The target is the head-tail adaptor protein from Caulobacter.

Target sequence: MRAGQLPERVRFEQRGLDRNGDRLGDWVADPAFETAAGFTWLRGGETAINARLQGVQPVVVRVRISQLLATVTTAFRVVDLATGDVFAIRSRILDRRARVLDFACDTGGTDG

Starting binder, the first running best: HKLSKKEFKKLFKEAMDEIKEKKGLIISEELLDRMFDSLEKEIEENGDAGYILFYLIYDEEEVDSMSEEEIDEKAEELEREYRRYRRRR

Predicted starting complex, target first:
């Protein structure tokens, strides 16, 4: 995998816990979850057309897998560090041959 | 050769301890427990447990020293261990 194929920067965020530690709190912006990423905007497939008809924009966010990023689940969201845009993670796919994780994301709500 | 839930959680915690030292991750024990529960649920649903476990166990330097065949073999072994651990009624 060439480093130039992941030109964007993102942060994965999860909700923290409230002051008692037993309920979901605010999204946590931890620099450890910042990484290079590649965006593939889905435009022409049936899934992409159906999503846009429902008012959401699908995107695949690709990152190089690491020990930390292997822990990212659909409980996380993606923040584009250049724009501040936020994406909900709907699924993840490990592309084992390229050593990358592909997160199927969209612009829908992140509340779950 | 058994990958019990206790051993899976231990591997996860060891990986997170390494990350805390390498990247300055600041995270409570309670949030780590929730991360583990979410991860276990996710890999069970997605069916990619062996490769995710592999990348938790082996750091980047170790992985860079392996061939793709060696990576596949180790991940497949971890998948078989995970399947035995998750076999329940």
């Amino acid at each position: 995998m060439r480093a130039g194929q992941l030109p964007e920067r993102v942060r994965f965020e999860q909700r923290g816990l409230d002051r008692n530690g037993d309920r979901l709190g605010d999204w946590v912006a931890d620099p450890a979850f910042e990484t290079a990423a590649g965006f593939t905007w889905l435009r022409g497939g049936e899934t992409a057309i159906n999503a846009r008809l429902q008012g959401v924009q699908p995107v695949v966010v690709r990152v190089r897998i690491s020990q930390l990023l292997a822990t990212v689940t659909t409980a996380f969201r993606v923040v584009d560090l250049a724009t501040g845009d936020v994406f909900a993670i709907r699924s993840r796919i490990l592309d084992r041959r390229a050593r990358v994780l592909d997160f199927a994301c969209d612009t829908g709500g992140t509340d779950g | 050769h058994k990958l019990s839930k206790k051993e899976f959680k231990k591997l996860f915690k060891e990986a997170m301890d390494e990350i805390k030292e390498k990247k300055g991750l600041i995270i409570s024990e309670e949030l780590l427990d929730r991360m583990f529960d979410s991860l276990e649920k996710e890999i069970e649903e997605n069916g990619d447990a062996g490769y995710i476990l592999f990348y938790l166990i082996y750091d980047e330097e170790e992985v860079d020293s392996m061939s793709e065949e060696e990576i596949d073999e180790k991940a497949e072994e971890l998948e078989r261990e995970y399947r035995r651990y998750r076999r329940r009624r």

Every structure and every binding effect described here is computed by a model, not measured at the bench.

## Phe12Asn

This mutant swaps Phe12, on the binder's helix 1, for Asn. It is a much poorer predicted binder, so the running best is unchanged. Phe12 packs against the target's Thr71; Asn12 finds no lasting partner there. The modelled pose also shifts: the binder's Ile19 loses its packing on target Gln67 and Leu68, and Leu31 loses Gln14. A new hydrogen bond from the backbone of binder Ile57 to Gln67 does not make up for this. The likely reason is that a small polar side chain cannot replace the greasy surface of an aromatic ring.

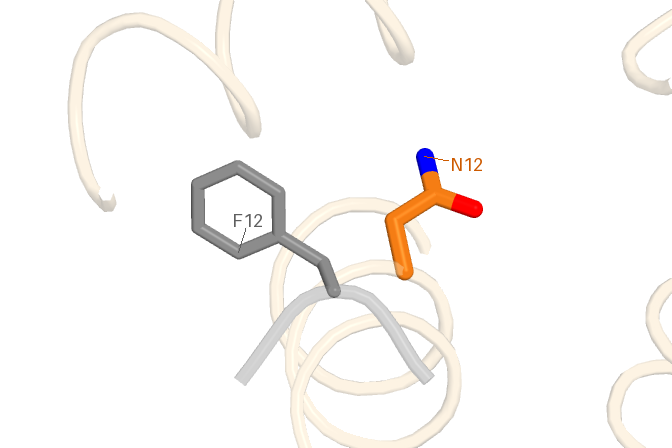
Close-up of Phe12Asn, with the old side chain in gray and the new one in orange; no target residue, which would be blue, lies close enough to be drawn. Throughout, dashed lines are the polar contacts of just the one model drawn; only those that persist from model to model count as bonds in the text.

## Glu42Trp

Here Glu42, on helix 2, becomes Trp. The swap is predicted to be tolerated, with binding about level, and the running best stays. Glu42 packs on the target's Thr73 and Arg92 and hydrogen-bonds to Thr74. Trp42 gives up the threonines and packs on Ala70, Arg92 and Leu101 instead. The pose moves, costing some helix 1 packing while binder Ser38 and Asn46 pick up contacts on the strands. Presumably the large aromatic surface pays for the lost polar contact.

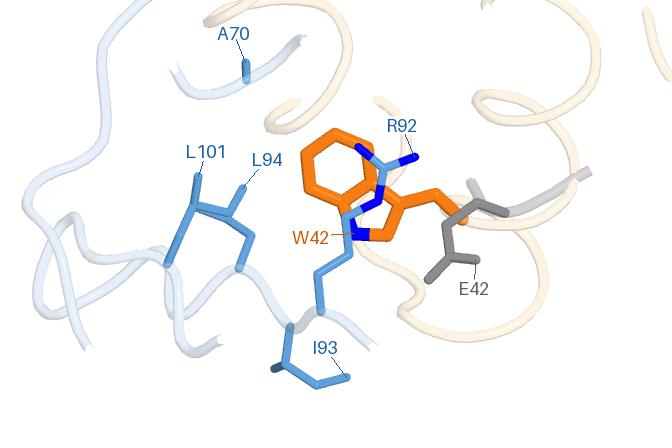
Close-up of Glu42Trp, with target residues Ala70, Arg92, Ile93, Leu94 and Leu101.

## Tyr51Gln

Tyr51 sits on helix 3, and this mutant makes it Gln. Predicted binding hardly changes, so the swap looks harmless but is not carried forward. Tyr51 packs on the target's Leu94 and Arg96 and also hydrogen-bonds to Arg96. Gln51 keeps the packing on both residues and loses only the hydrogen bond, which suggests that this bond contributes little.

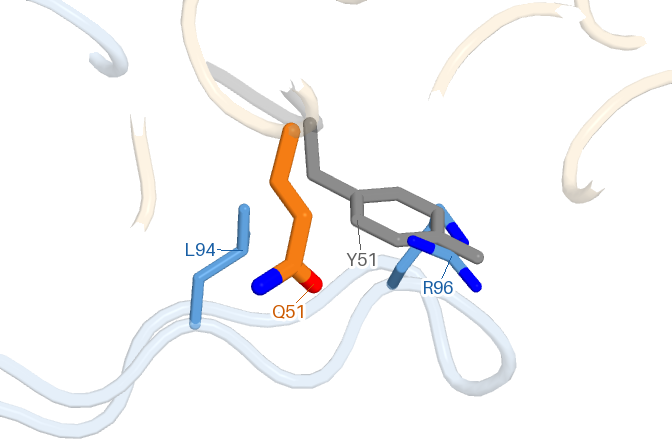
Close-up of Tyr51Gln, with target residues Leu94 and Arg96.

## Leu25Val and Arg34Gly

Two swaps come together: Leu25Val in the loop after helix 1, and Arg34Gly on helix 2. The pair is predicted to be strongly damaging, and the running best stands. Val25 still packs on the target's Ala32, as Leu25 does. At position 34, Arg packs on Leu17 and Leu24, whereas Gly has no side chain to pack and offers only a backbone hydrogen bond to Arg23. Binder Leu39 also loses Thr71. The missing arginine side chain is the more visible loss, but the mutant cannot separate the two swaps.

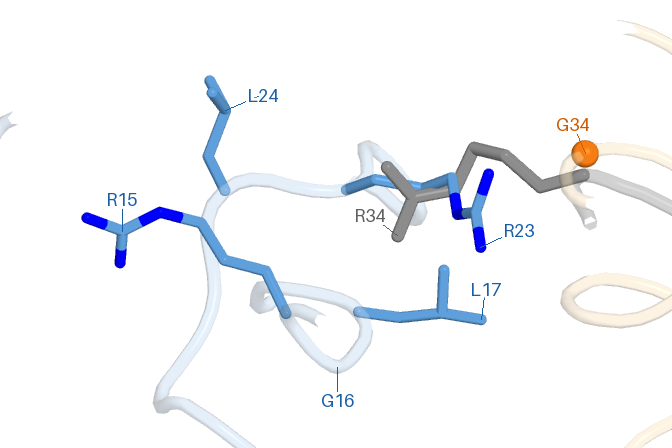
Close-up of Arg34Gly, with target residues Arg15, Gly16, Leu17, Arg23 and Leu24.

## Leu39Ile

Leu39, on helix 2, is swapped for Ile. The result is a poorer predicted binder, and the running best keeps its Leu. Leu39 packs on two target threonines, Thr71 and Thr73; Ile39 holds only Thr71. Elsewhere, binder Glu60 gains packing on Ser66. The two side chains are equally greasy and equal in size, so the difference probably lies in shape: the branching of Ile seems to fit this spot less well.

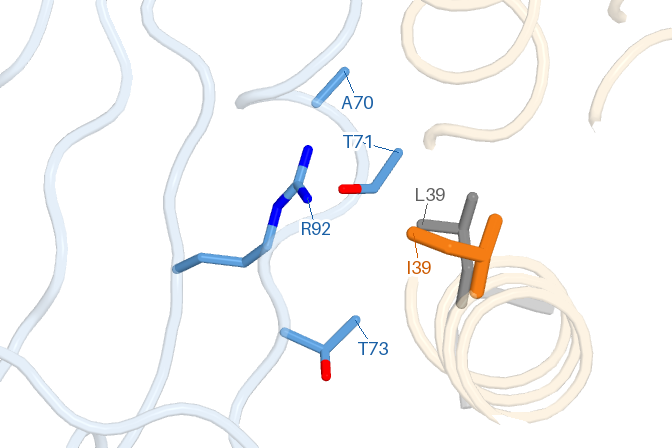
Close-up of Leu39Ile, with target residues Ala70, Thr71, Thr73 and Arg92.

## Glu30Trp and Ile52Trp

This mutant puts Trp at two places, Glu30 on helix 2 and Ile52 on helix 3. It is predicted to impair binding severely, and neither swap is kept. Glu30 only brushes the target's Leu17, while Ile52 packs on Arg92. The model does not settle on a trustworthy placement for the mutant, so its new contacts cannot be read. Bulk that the interface cannot absorb is one possible cause, but which Trp is responsible remains open.

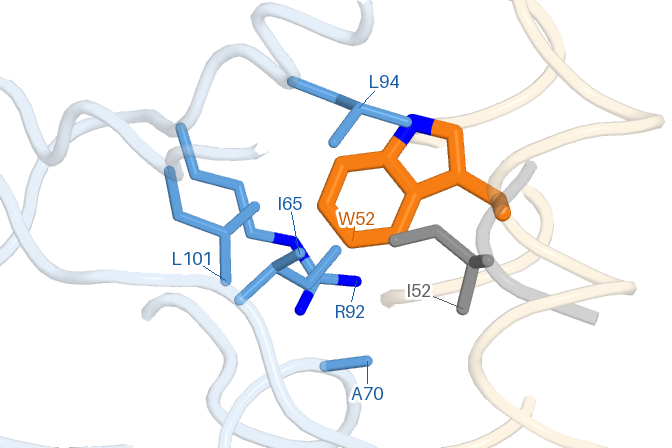
Close-up of Ile52Trp, with target residues Ile65, Ala70, Arg92, Leu94 and Leu101.

## Ser38Asp and Asn46Gln

Both swaps lie on helix 2: Ser38 becomes Asp and Asn46 becomes Gln. Together they make a better predicted binder, and this mutant becomes the running best. Ser38 hydrogen-bonds to the target's Thr73; Asp38 instead forms a salt bridge with Arg23. Residue 46 lies at the edge of Arg92 before and after. Binder Arg34 now packs on Arg23 and its side chain hydrogen-bonds to the backbone of Gly21, though two like charges sit close together there. An acid facing a basic residue is a plausible source of the gain, but the swaps are not tested apart.

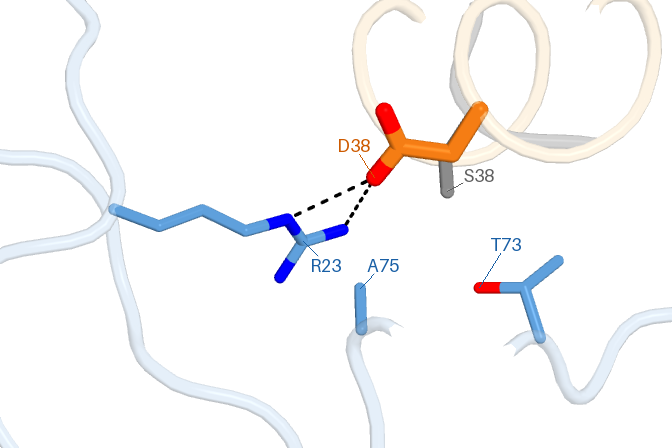
Close-up of Ser38Asp, with target residues Arg23, Thr73 and Ala75.

## Arg34Lys and Asp48Leu

Starting from the new running best, this mutant combines Arg34Lys on helix 2 with Asp48Leu on helix 3. The pair is predicted to be tolerated, with no real change, and is not carried forward. Lys34 still packs on the target's Leu17 and Arg23 but loses the hydrogen bond to the backbone of Gly21. Leu48 has no steady contact, where Asp48 makes a salt bridge with Arg92. A long, positively charged side chain at 34 may be enough, and the Asp48 salt bridge looks dispensable, at least in this combination.

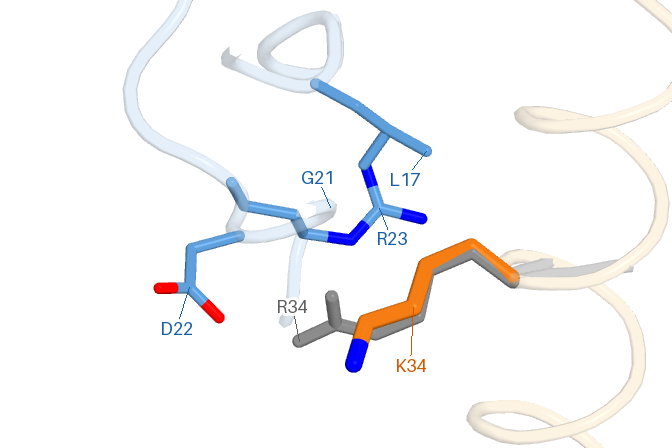
Close-up of Arg34Lys, with target residues Leu17, Gly21, Asp22 and Arg23.

## Lys23Leu and Leu31Met

Lys23 on helix 1 becomes Leu, and Leu31 on helix 2 becomes Met. Predicted binding stays about the same, so the running best remains in place. Leu23 keeps Ala32 of the target and adds Leu68. Met31 holds Leu17 but trades Gln14 for Gly16. Nearby, binder Glu42 loses its contacts with Thr74 and packs on Arg92, while Asp38 gains packing on Thr73. Both new side chains are apolar and can still pack, which probably explains the small effect.

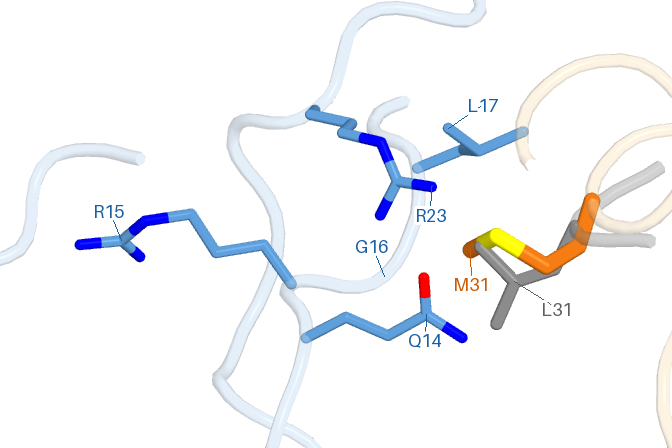
Close-up of Leu31Met, with target residues Gln14, Arg15, Gly16, Leu17 and Arg23.

## Lys22Tyr and Leu56Asn

The swaps here are Lys22Tyr on helix 1 and Leu56Asn on helix 3. This is a far poorer predicted binder, and the running best stays. Lys22 has no steady contact with the target. Leu56 packs on Ala70, and its backbone hydrogen-bonds to Gln67. No dependable pose emerges for the mutant, so the fate of these contacts is unknown. Placing a polar side chain where Leu packs is a reasonable suspect, but this mutant alone cannot settle it.

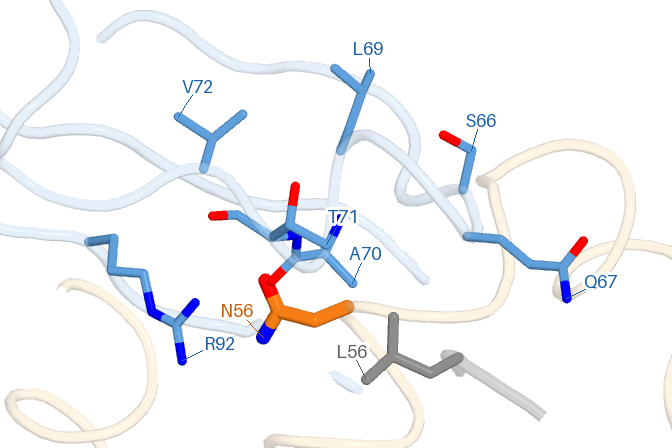
Close-up of Leu56Asn, laid onto the earlier design's pose, with target residues Ser66, Gln67, Leu69, Ala70, Thr71, Val72 and Arg92.

## Leu31Asp and Leu56Gly

This mutant swaps Leu31 on helix 2 for Asp and Leu56 on helix 3 for Gly. It is predicted to impair binding, and the running best is unchanged. Asp31 gains a salt bridge with the target's Arg23 and still packs on Leu17, but loses Gln14. Gly56 keeps the backbone hydrogen bond to Gln67 and loses the packing on Ala70. Binder Arg34, Met35 and Leu39 each lose a packing contact too. The new salt bridge evidently does not cover the lost apolar contact, though the two swaps share the blame.

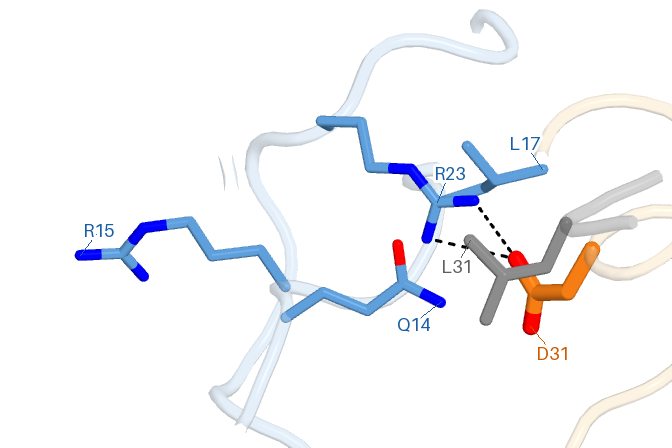
Close-up of Leu31Asp, with target residues Gln14, Arg15, Leu17 and Arg23.

## Tyr55Phe

Tyr55, on helix 3, becomes Phe, losing only its hydroxyl group. The swap is predicted to be harmless, neither gaining nor losing noticeably, and the running best keeps Tyr. Tyr55 packs on the target's Ile65; Phe55 does the same and adds Leu94. The aromatic ring survives, so it makes sense that little changes.

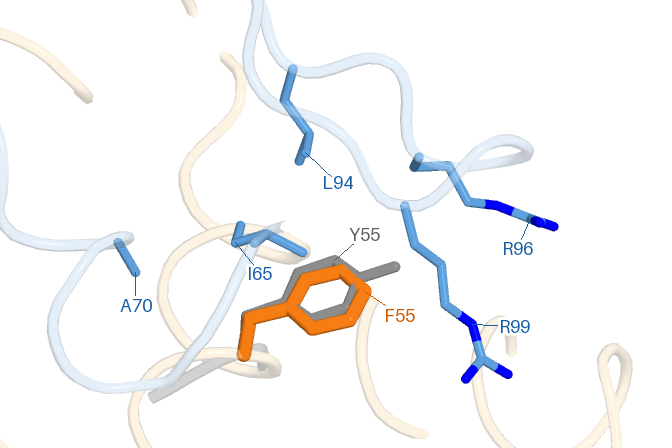
Close-up of Tyr55Phe, with target residues Ile65, Ala70, Leu94, Arg96 and Arg99.

## Leu56Asn alone

Now Leu56Asn is tested without Lys22Tyr. On its own it is predicted to be severely harmful, and the running best stands. So this swap is enough to spoil the modelled interface, while the effect of Lys22Tyr remains unknown. Again the model gives no reliable pose. Losing the greasy side chain that packs on the target's Ala70 is the likeliest reason.

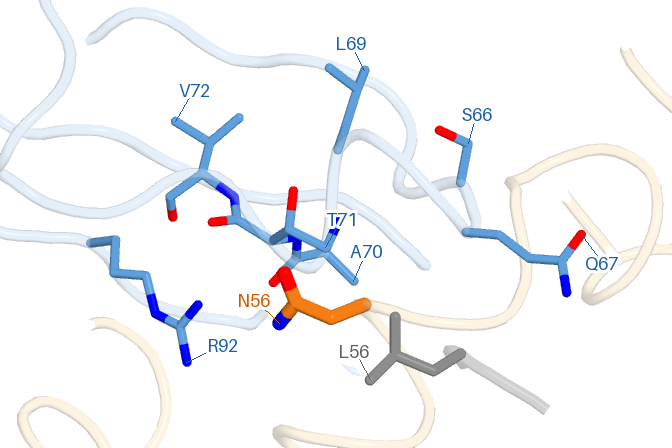
Close-up of Leu56Asn as a single swap, laid onto the earlier design's pose, with target residues Ser66, Gln67, Leu69, Ala70, Thr71, Val72 and Arg92.

## Tyr58Asp and Asp64Val

Tyr58, in the loop after helix 3, becomes Asp, and Asp64, on helix 4, becomes Val. Together they are predicted to be highly damaging, and neither is kept. Tyr58 sits only at the margin of the target's Gln67, while Asp64 forms a salt bridge with Arg99. An uncharged Val cannot form that bridge, which may contribute. Without a reliable pose, however, the contacts cannot divide the loss between the two.

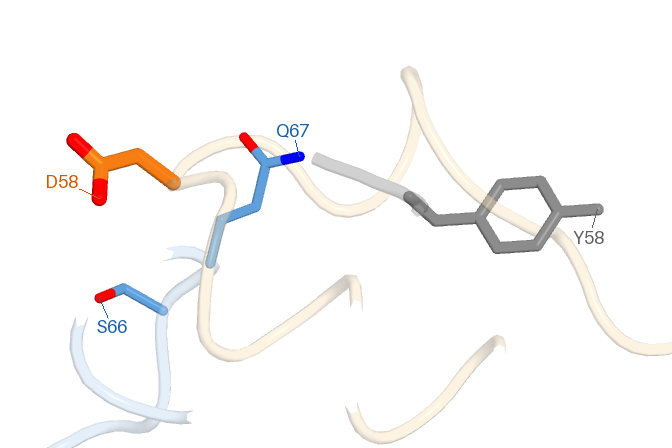
Close-up of Tyr58Asp, laid onto the earlier design's pose, with target residues Ser66 and Gln67.

## Glu60Arg

Glu60, on helix 4, is swapped for Arg, reversing its charge. Perhaps surprisingly, predicted binding is about the same, and the running best keeps Glu. Glu60 packs on the target's Arg64 and forms a salt bridge with it; Arg60 places a like charge nearby instead. Binder Asp72 gains a salt bridge with Arg97, which may offset the loss.

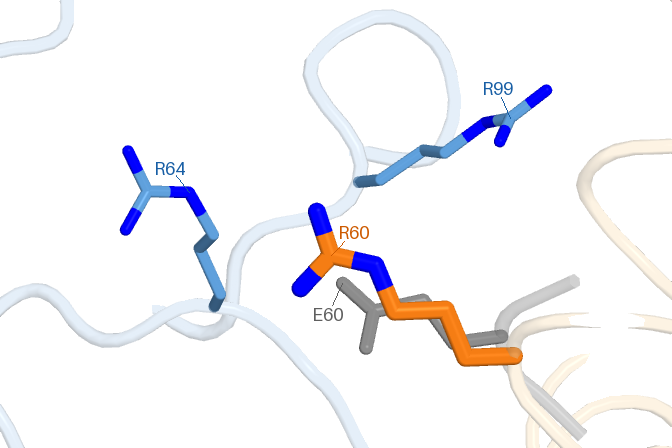
Close-up of Glu60Arg, with target residues Arg64 and Arg99.

## Glu60Asp

The same position now takes Asp, which keeps the acid but shortens the side chain. This is a better predicted binder, and it replaces the running best. Asp60 leaves Arg64, packs on the target's Ser66, and its side chain hydrogen-bonds to the backbone of Gln67. Binder Ala15 also gains packing on Gln67, and Leu25 packs on Asp30 and Ala32. The shorter acid may simply suit its new partners better than a salt bridge with Arg64 does.

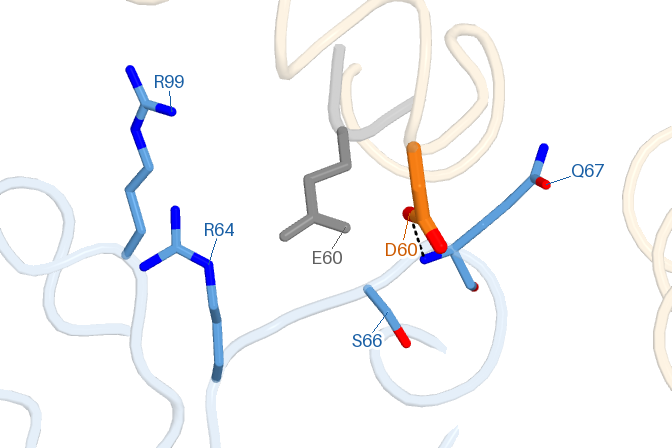
Close-up of Glu60Asp, with target residues Arg64, Ser66, Gln67 and Arg99.

## What this target wants from a binder

The overall best is this last mutant, carrying Ser38Asp, Asn46Gln and Glu60Asp. It is a better predicted binder than the starting design.

Final sequence: HKLSKKEFKKLFKEAMDEIKEKKGLIISEELLDRMFDDLEKEIEEQGDAGYILFYLIYDDEEVDSMSEEEIDEKAEELEREYRRYRRRR

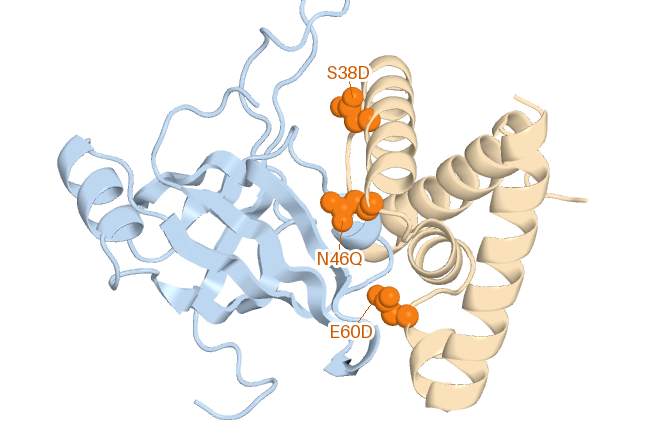
The whole final complex, with the target in pale blue, the binder in pale orange and the side chains that differ from the start as orange spheres.

The predictions favor an apolar core. Phe12 and Leu56 look most sensitive: a polar swap at either is strongly damaging on its own. Leu39 also appears to need its exact shape, since even Ile is poorer. Position 31 accepts Met alongside another swap, while Asp there belongs to a poorer pair. Position 55 needs its aromatic ring more than its hydroxyl, and position 51 tolerates Gln.

Around that core, the predictions favor charge placed to match the target. Asp38 faces Arg23 in a mutant that gains, though Gln46 arrives with it. Position 34 seems to want a long basic side chain: Lys is tolerated beside another swap, while Gly appears in a badly damaged pair. At position 60, Asp is better than Glu, and Arg is merely tolerated, so reach matters as well as charge. Position 42 is flexible, accepting Trp in place of Glu.

What the predictions advise against is putting polar or missing side chains where Phe12 and Leu56 pack. They also urge caution with Trp at 30 and 52 together, and with losing Tyr58 and Asp64 together, since neither pair has been separated.